# Editing a minibinder against a Myxococcia VOC family protein

Target, a VOC family protein from Myxococcia: MAAPTSPYAYIAAGHHQIAFVVNDLQAAERFFTDKMGVPRFFRFNDVQVHEPFYRGGPGDFHMHLSLGYAGDSQIELIEHLSGRSIYKEFLDKRGEGLHHLGFIVPDYQKAVADFATNDFPVIQSGRIGNNPGVRFAYFDTEAAIGSIMEIFQLDEQTRNLFDRIKRGEF

Starting binder: MSRRRASRRARRFLRSVLRQARPFRRLARRLGGNPTVQKILDFLEDLAYAMAAESDEFAERFADPRRGRALKRRARRRRRRRRRR

Every binding verdict here comes from a predicted interface score, and the structures too are computed rather than measured.

## Round 1: F24V + R30E + L47F

F24V + R30E + L47F scores below the baseline, here the starting binder. The short V24 loses phenylalanine's contact with target L101 and only grazes I145. E30 still hydrogen-bonds to target Y8, and F47 meets the same hydrophobic patch as leucine. The lost packing may matter, but no edit is isolated.

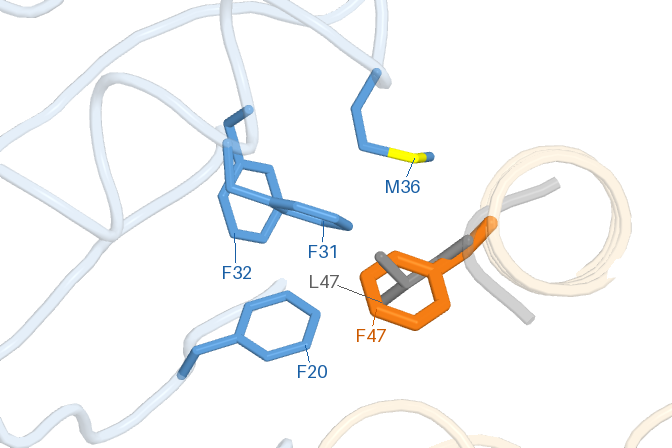
L47F beside target F20, F31, F32 and M36, with the old side chain gray, the new one orange and target residues blue. Here and below, any dashes link polar atoms that lie close in one sampled model; the text counts only contacts that most of the models share.

## Round 2: F43V

F43V scores about level with the baseline and is not kept. The ring on binder helix 2 spans target I18, F20, F32, M36, A70 and I75, whereas valine reaches only I18. The contacts do not explain why this loss is tolerated.

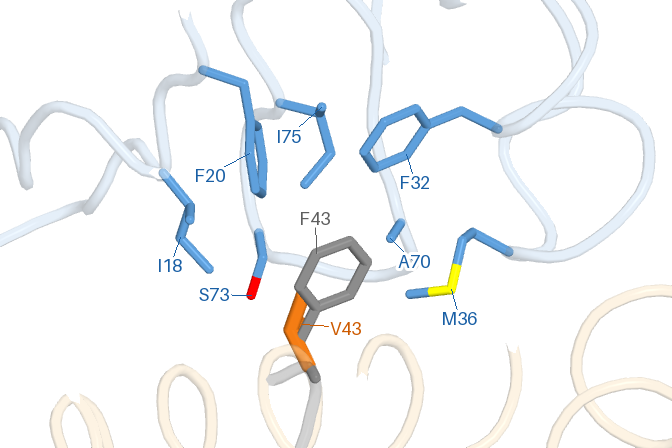
F43V with target I18, F20, F32, M36, A70 and I75.

## Round 3: K39E + L44V + L47V

The predicted effect of K39E + L44V + L47V is negative. Lysine's salt bridge to target D72 gives way to neighboring negative charges, which probably repel. V44 still meets target L98, while V47 keeps target F20 and M36 but loses F31 and F32. Charge and packing could both contribute.

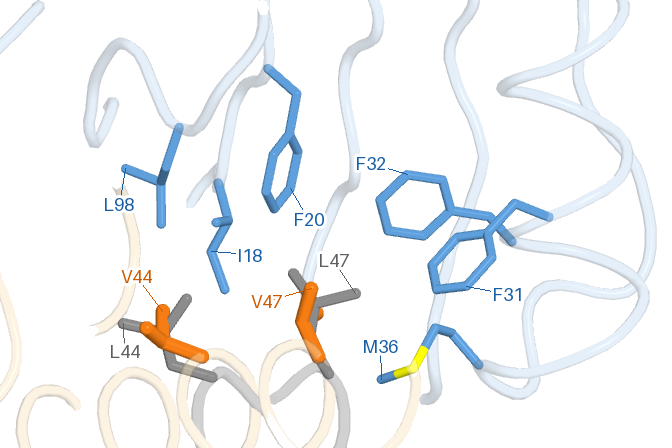
L47V and L44V near target F20, F31, F32, M36 and L98.

## Round 4: R9L + S16T + T36Q

R9L + S16T + T36Q is inferior by the score. On binder helix 1, uncharged L9 gives up the salt bridge to target E96, and T16 only skims target G97, where serine rested. Q36 adds a hydrogen bond to target H16, apparently too little to compensate.

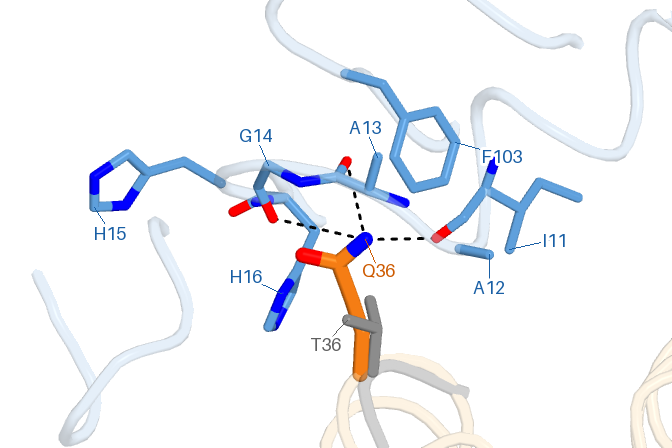
T36Q near target I11, G14, H16 and F103.

## Round 5: F24L

F24L makes no appreciable predicted difference, so the baseline stands. Leucine preserves the contact with target L101, suggesting that this helix 1 position needs hydrophobic reach more than an aromatic ring.

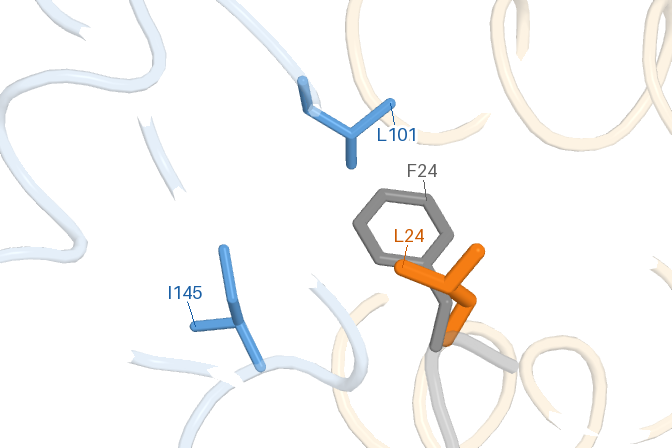
F24L beside target L101 and I145.

## Round 6: L31I + L47A + E54D

L31I + L47A + E54D is expected to hurt. In the binder's loop, I31 loses an already marginal contact with target Y8 and I11. A47 retains only M36 of the target's hydrophobic patch, and the shorter D54 loses the salt bridge to target K35. Either helix 2 truncation could account for the decline.

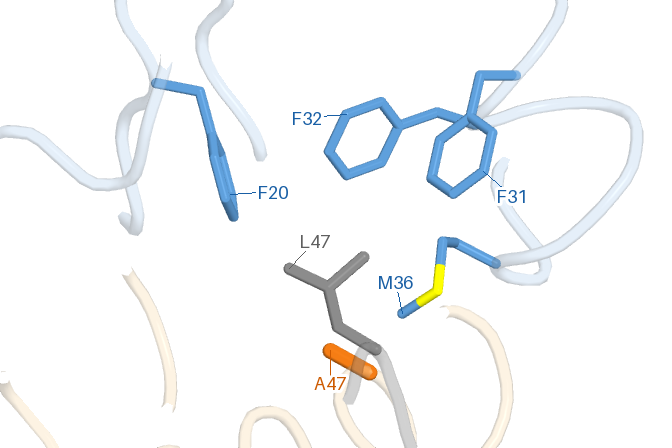
L47A facing target F20, F31, F32 and M36.

## Round 7: R30K + K39H + L47G

R30K + K39H + L47G scores far below the baseline. The binder cannot be placed reliably, so its new contacts are unknown. The original residues engage target Y8, D72 and the patch around F20, respectively. Mostly neutral histidine would pair poorly with D72, while glycine removes a hydrophobic side chain and may destabilize helix 2.

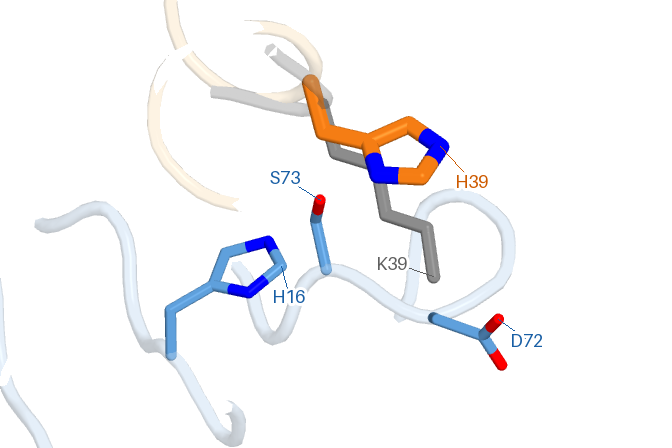
K39H near target H16, D72 and S73.

## Round 8: R9K

R9K roughly ties with the baseline and is set aside. Lysine keeps the positive charge but only brushes target E96, so arginine's salt bridge there seems dispensable in this design.

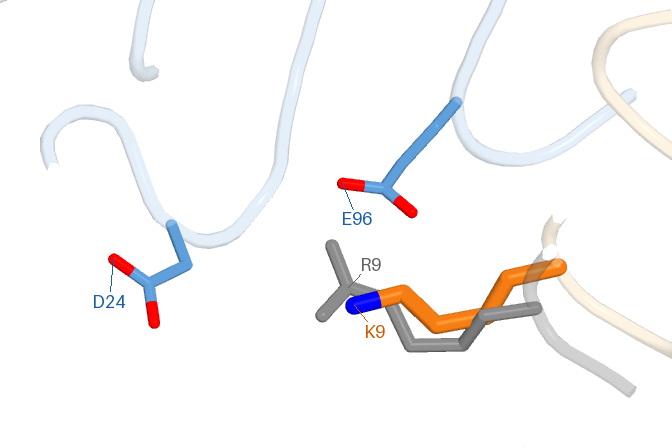
R9K with target D24 and E96.

## Round 9: E54I

E54I scores above the baseline and is carried forward. The salt bridge to target K35 gives way to packing against F31 and K35. Isoleucine plausibly suits both the aromatic ring and lysine's hydrocarbon stem. Binder M1, R9 and A10 also gather around target F31, which appears to outweigh contacts lost by binder T36 and I40.

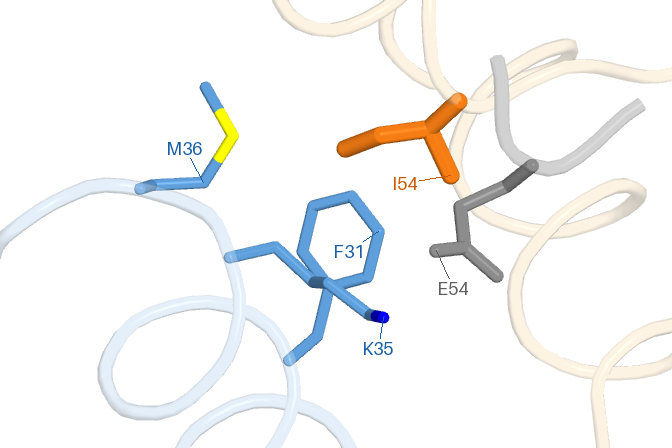
E54I beside target F31, K35 and M36.

## Round 10: S16T

Against the new baseline, S16T has a large negative predicted effect. Serine lies against target G97 and L98 and hydrogen-bonds to the L98 backbone; threonine hardly engages them. The binder moves, and its M1, R9 and A10 leave target F31. The added methyl group probably cannot fit so near the target's backbone.

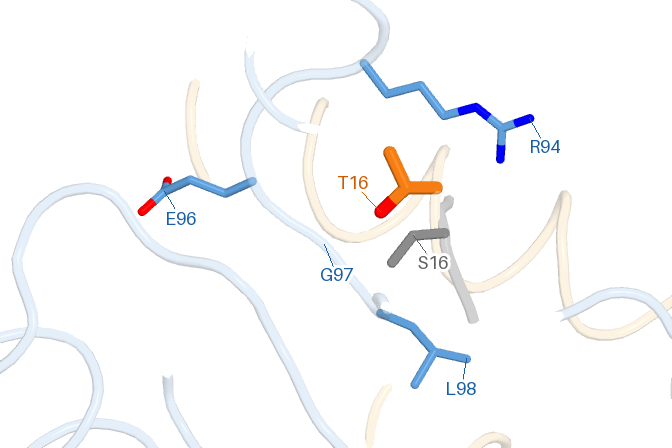
S16T with target R94, E96, G97 and L98.

## Round 11: P23A + L31H + E60K

P23A + L31H + E60K is superior by the score and joins E54I in the baseline. A23 makes less contact than proline with target I145 and G146, H31 meets target Y8 as leucine did, and position 60, on helix 3, has no lasting contact either way.

The gain may be indirect. Binder Q20 trades its hydrogen bond with the backbone of target L98 for one with that of I145 and reaches target L101, while binder N34 gains a hydrogen bond to target Y8. No single edit can take the credit.

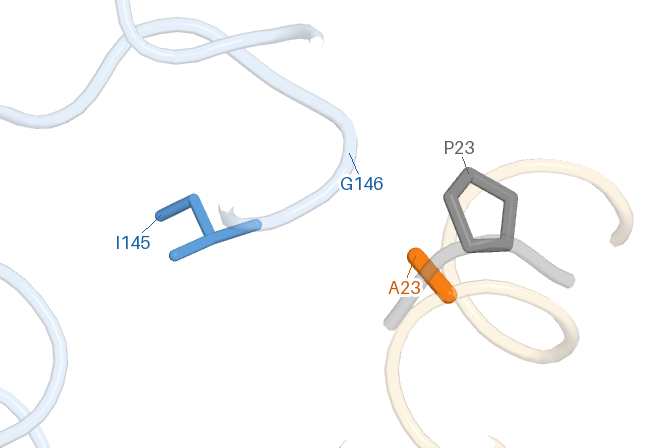
P23A beside target I145 and G146.

## Round 12: S16T

On the updated baseline, S16T is far inferior by the score. Serine here makes the same contacts with target G97 and L98, while the threonine variant has no dependable placement. This fits the idea of a site too tight for a branched side chain.

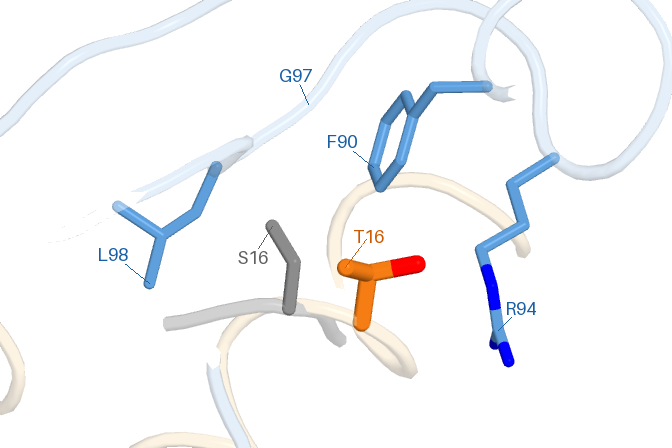
S16T near target F90, R94, G97 and L98.

## Round 13: M51F

M51F scores below the baseline. On helix 2, methionine touches target F20 and M36; phenylalanine keeps F20 and exchanges M36 for F31 and F32. The contacts alone do not explain the decline, though a flexible chain may fit this patch better than a rigid ring.

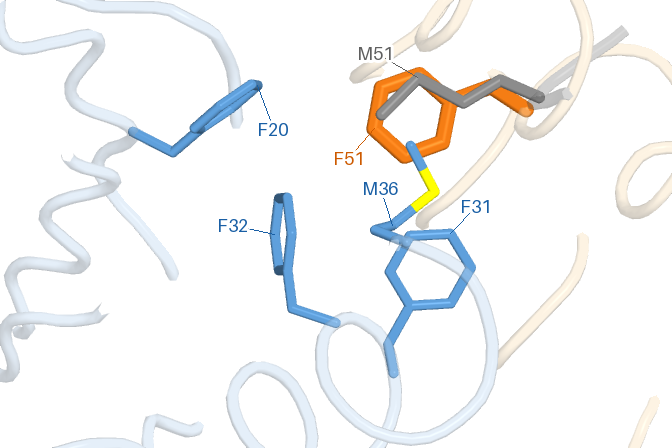
M51F among target F20, F31, F32 and M36.

## Round 14: R5A + S16T + V37I

R5A + S16T + V37I is expected to hurt greatly. Position 5 has no stable contact before or after, and I37 keeps target I11 but loses Y8. T16 parts from target G97 and L98 as the binder repositions. Given its behavior alone, S16T is the likeliest cause.

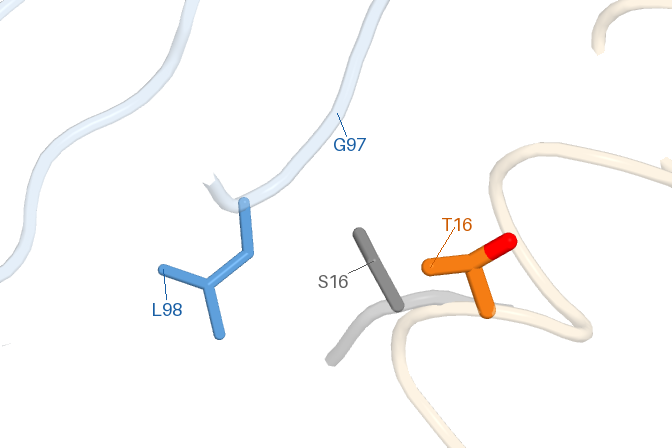
S16T with target G97 and L98.

## Round 15: M1E + H31Y + I40V

For M1E + H31Y + I40V, the predicted effect is negative. Charged E1 abandons methionine's contacts with target A27 and F31, and the smaller V40 keeps target H16 but loses F103. Y31 still meets target Y8, although binder N34 loses its hydrogen bond there. Any of these losses could contribute.

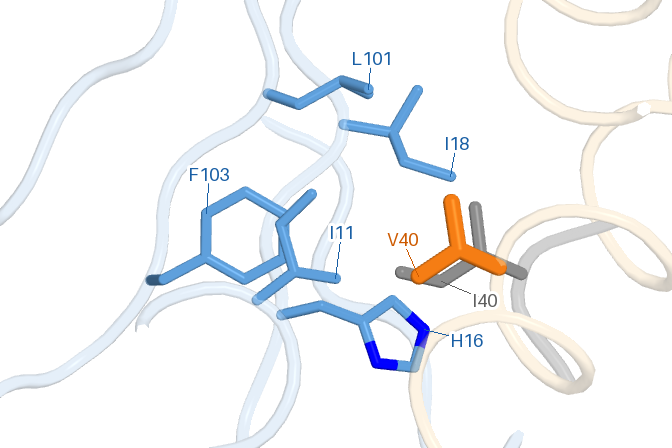
I40V near target I11, H16, I18, L101 and F103.

## Round 16: A50L

A50L is essentially neutral by the score and is not adopted. Both side chains contact target M36, and binder L44 gains a contact with target I18. The extra bulk on helix 2 seems to fit without adding much.

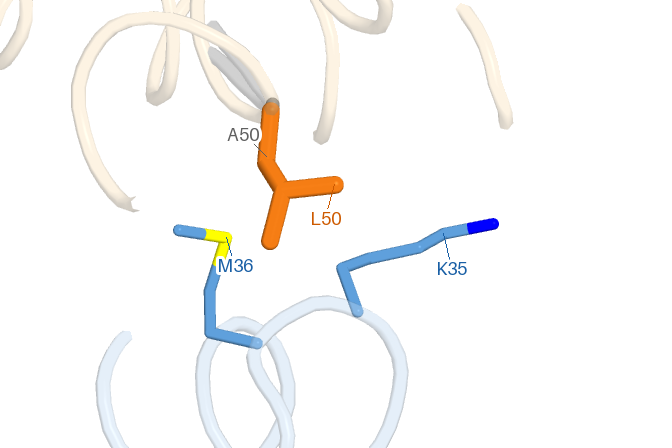
A50L beside target K35 and M36.

## Round 17: M1K + F43R + L44N

M1K + F43R + L44N scores far below the baseline, with no trustworthy model of the complex. In the baseline, M1 covers target A27 and F31, F43 lies against target I18, A70, S73 and I75, and L44 grazes target I18 and L98. Burying charged or polar groups against these largely nonpolar surfaces is probably costly.

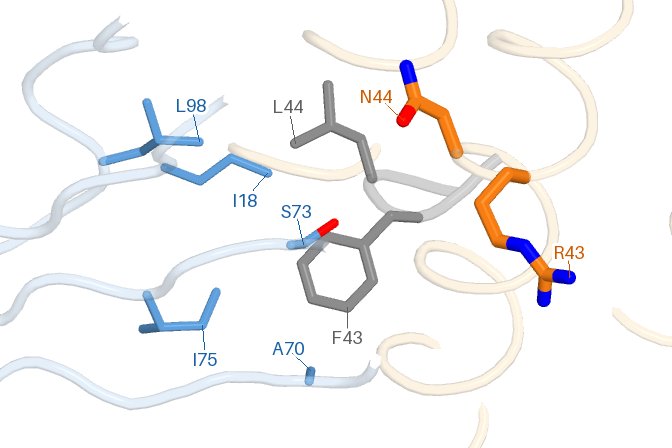
F43R and L44N, laid onto the baseline's pose, with target I18, A70, S73, I75 and L98.

## The final design: P23A + L31H + E54I + E60K

The best design comes from round 11. It scores far above the starting binder, and its interface is predicted with confidence.

Final sequence: MSRRRASRRARRFLRSVLRQARAFRRLARRHGGNPTVQKILDFLEDLAYAMAAISDEFAKRFADPRRGRALKRRARRRRRRRRRR

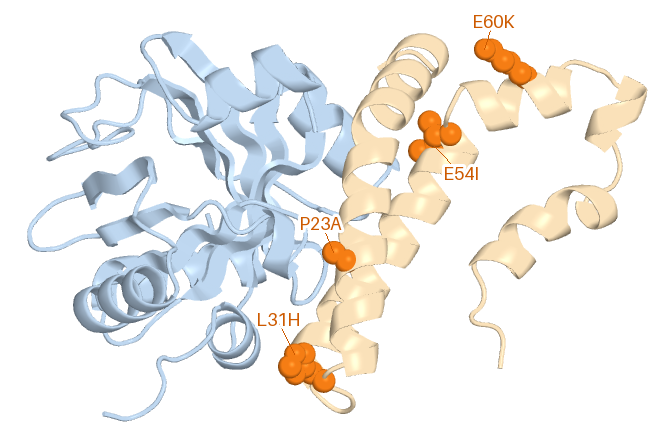
The final complex, with the target pale blue, the binder pale orange and side chains that differ from the start as orange spheres.

## What this target wants from a binder

The predictions favor nonpolar cover over target F20, F31, F32 and M36, supplied chiefly by binder M1, F13, L47, M51 and I54. Isoleucine outscores a salt-bridging glutamate at 54, and methionine outscores phenylalanine at 51. Binder I40 and F43 extend the cover to the target's strands, as does F24, although the starting design tolerates valine at 43 and leucine at 24.

Among polar contacts, the clearest predicted preference is for serine at binder position 16, small enough to approach target G97 and hydrogen-bond to the L98 backbone. The final model also pairs binder Q20 with target I145 and S147, binder N34 with target Y8, binder K39 with target D72, and binder R9 and R12 with target E96.

Above all, the predictions argue against threonine at 16. On the weaker evidence of combined edits, they also disfavor shrinking binder L47, removing the positive charge at 39, and placing charged or polar side chains at 1, 43 and 44.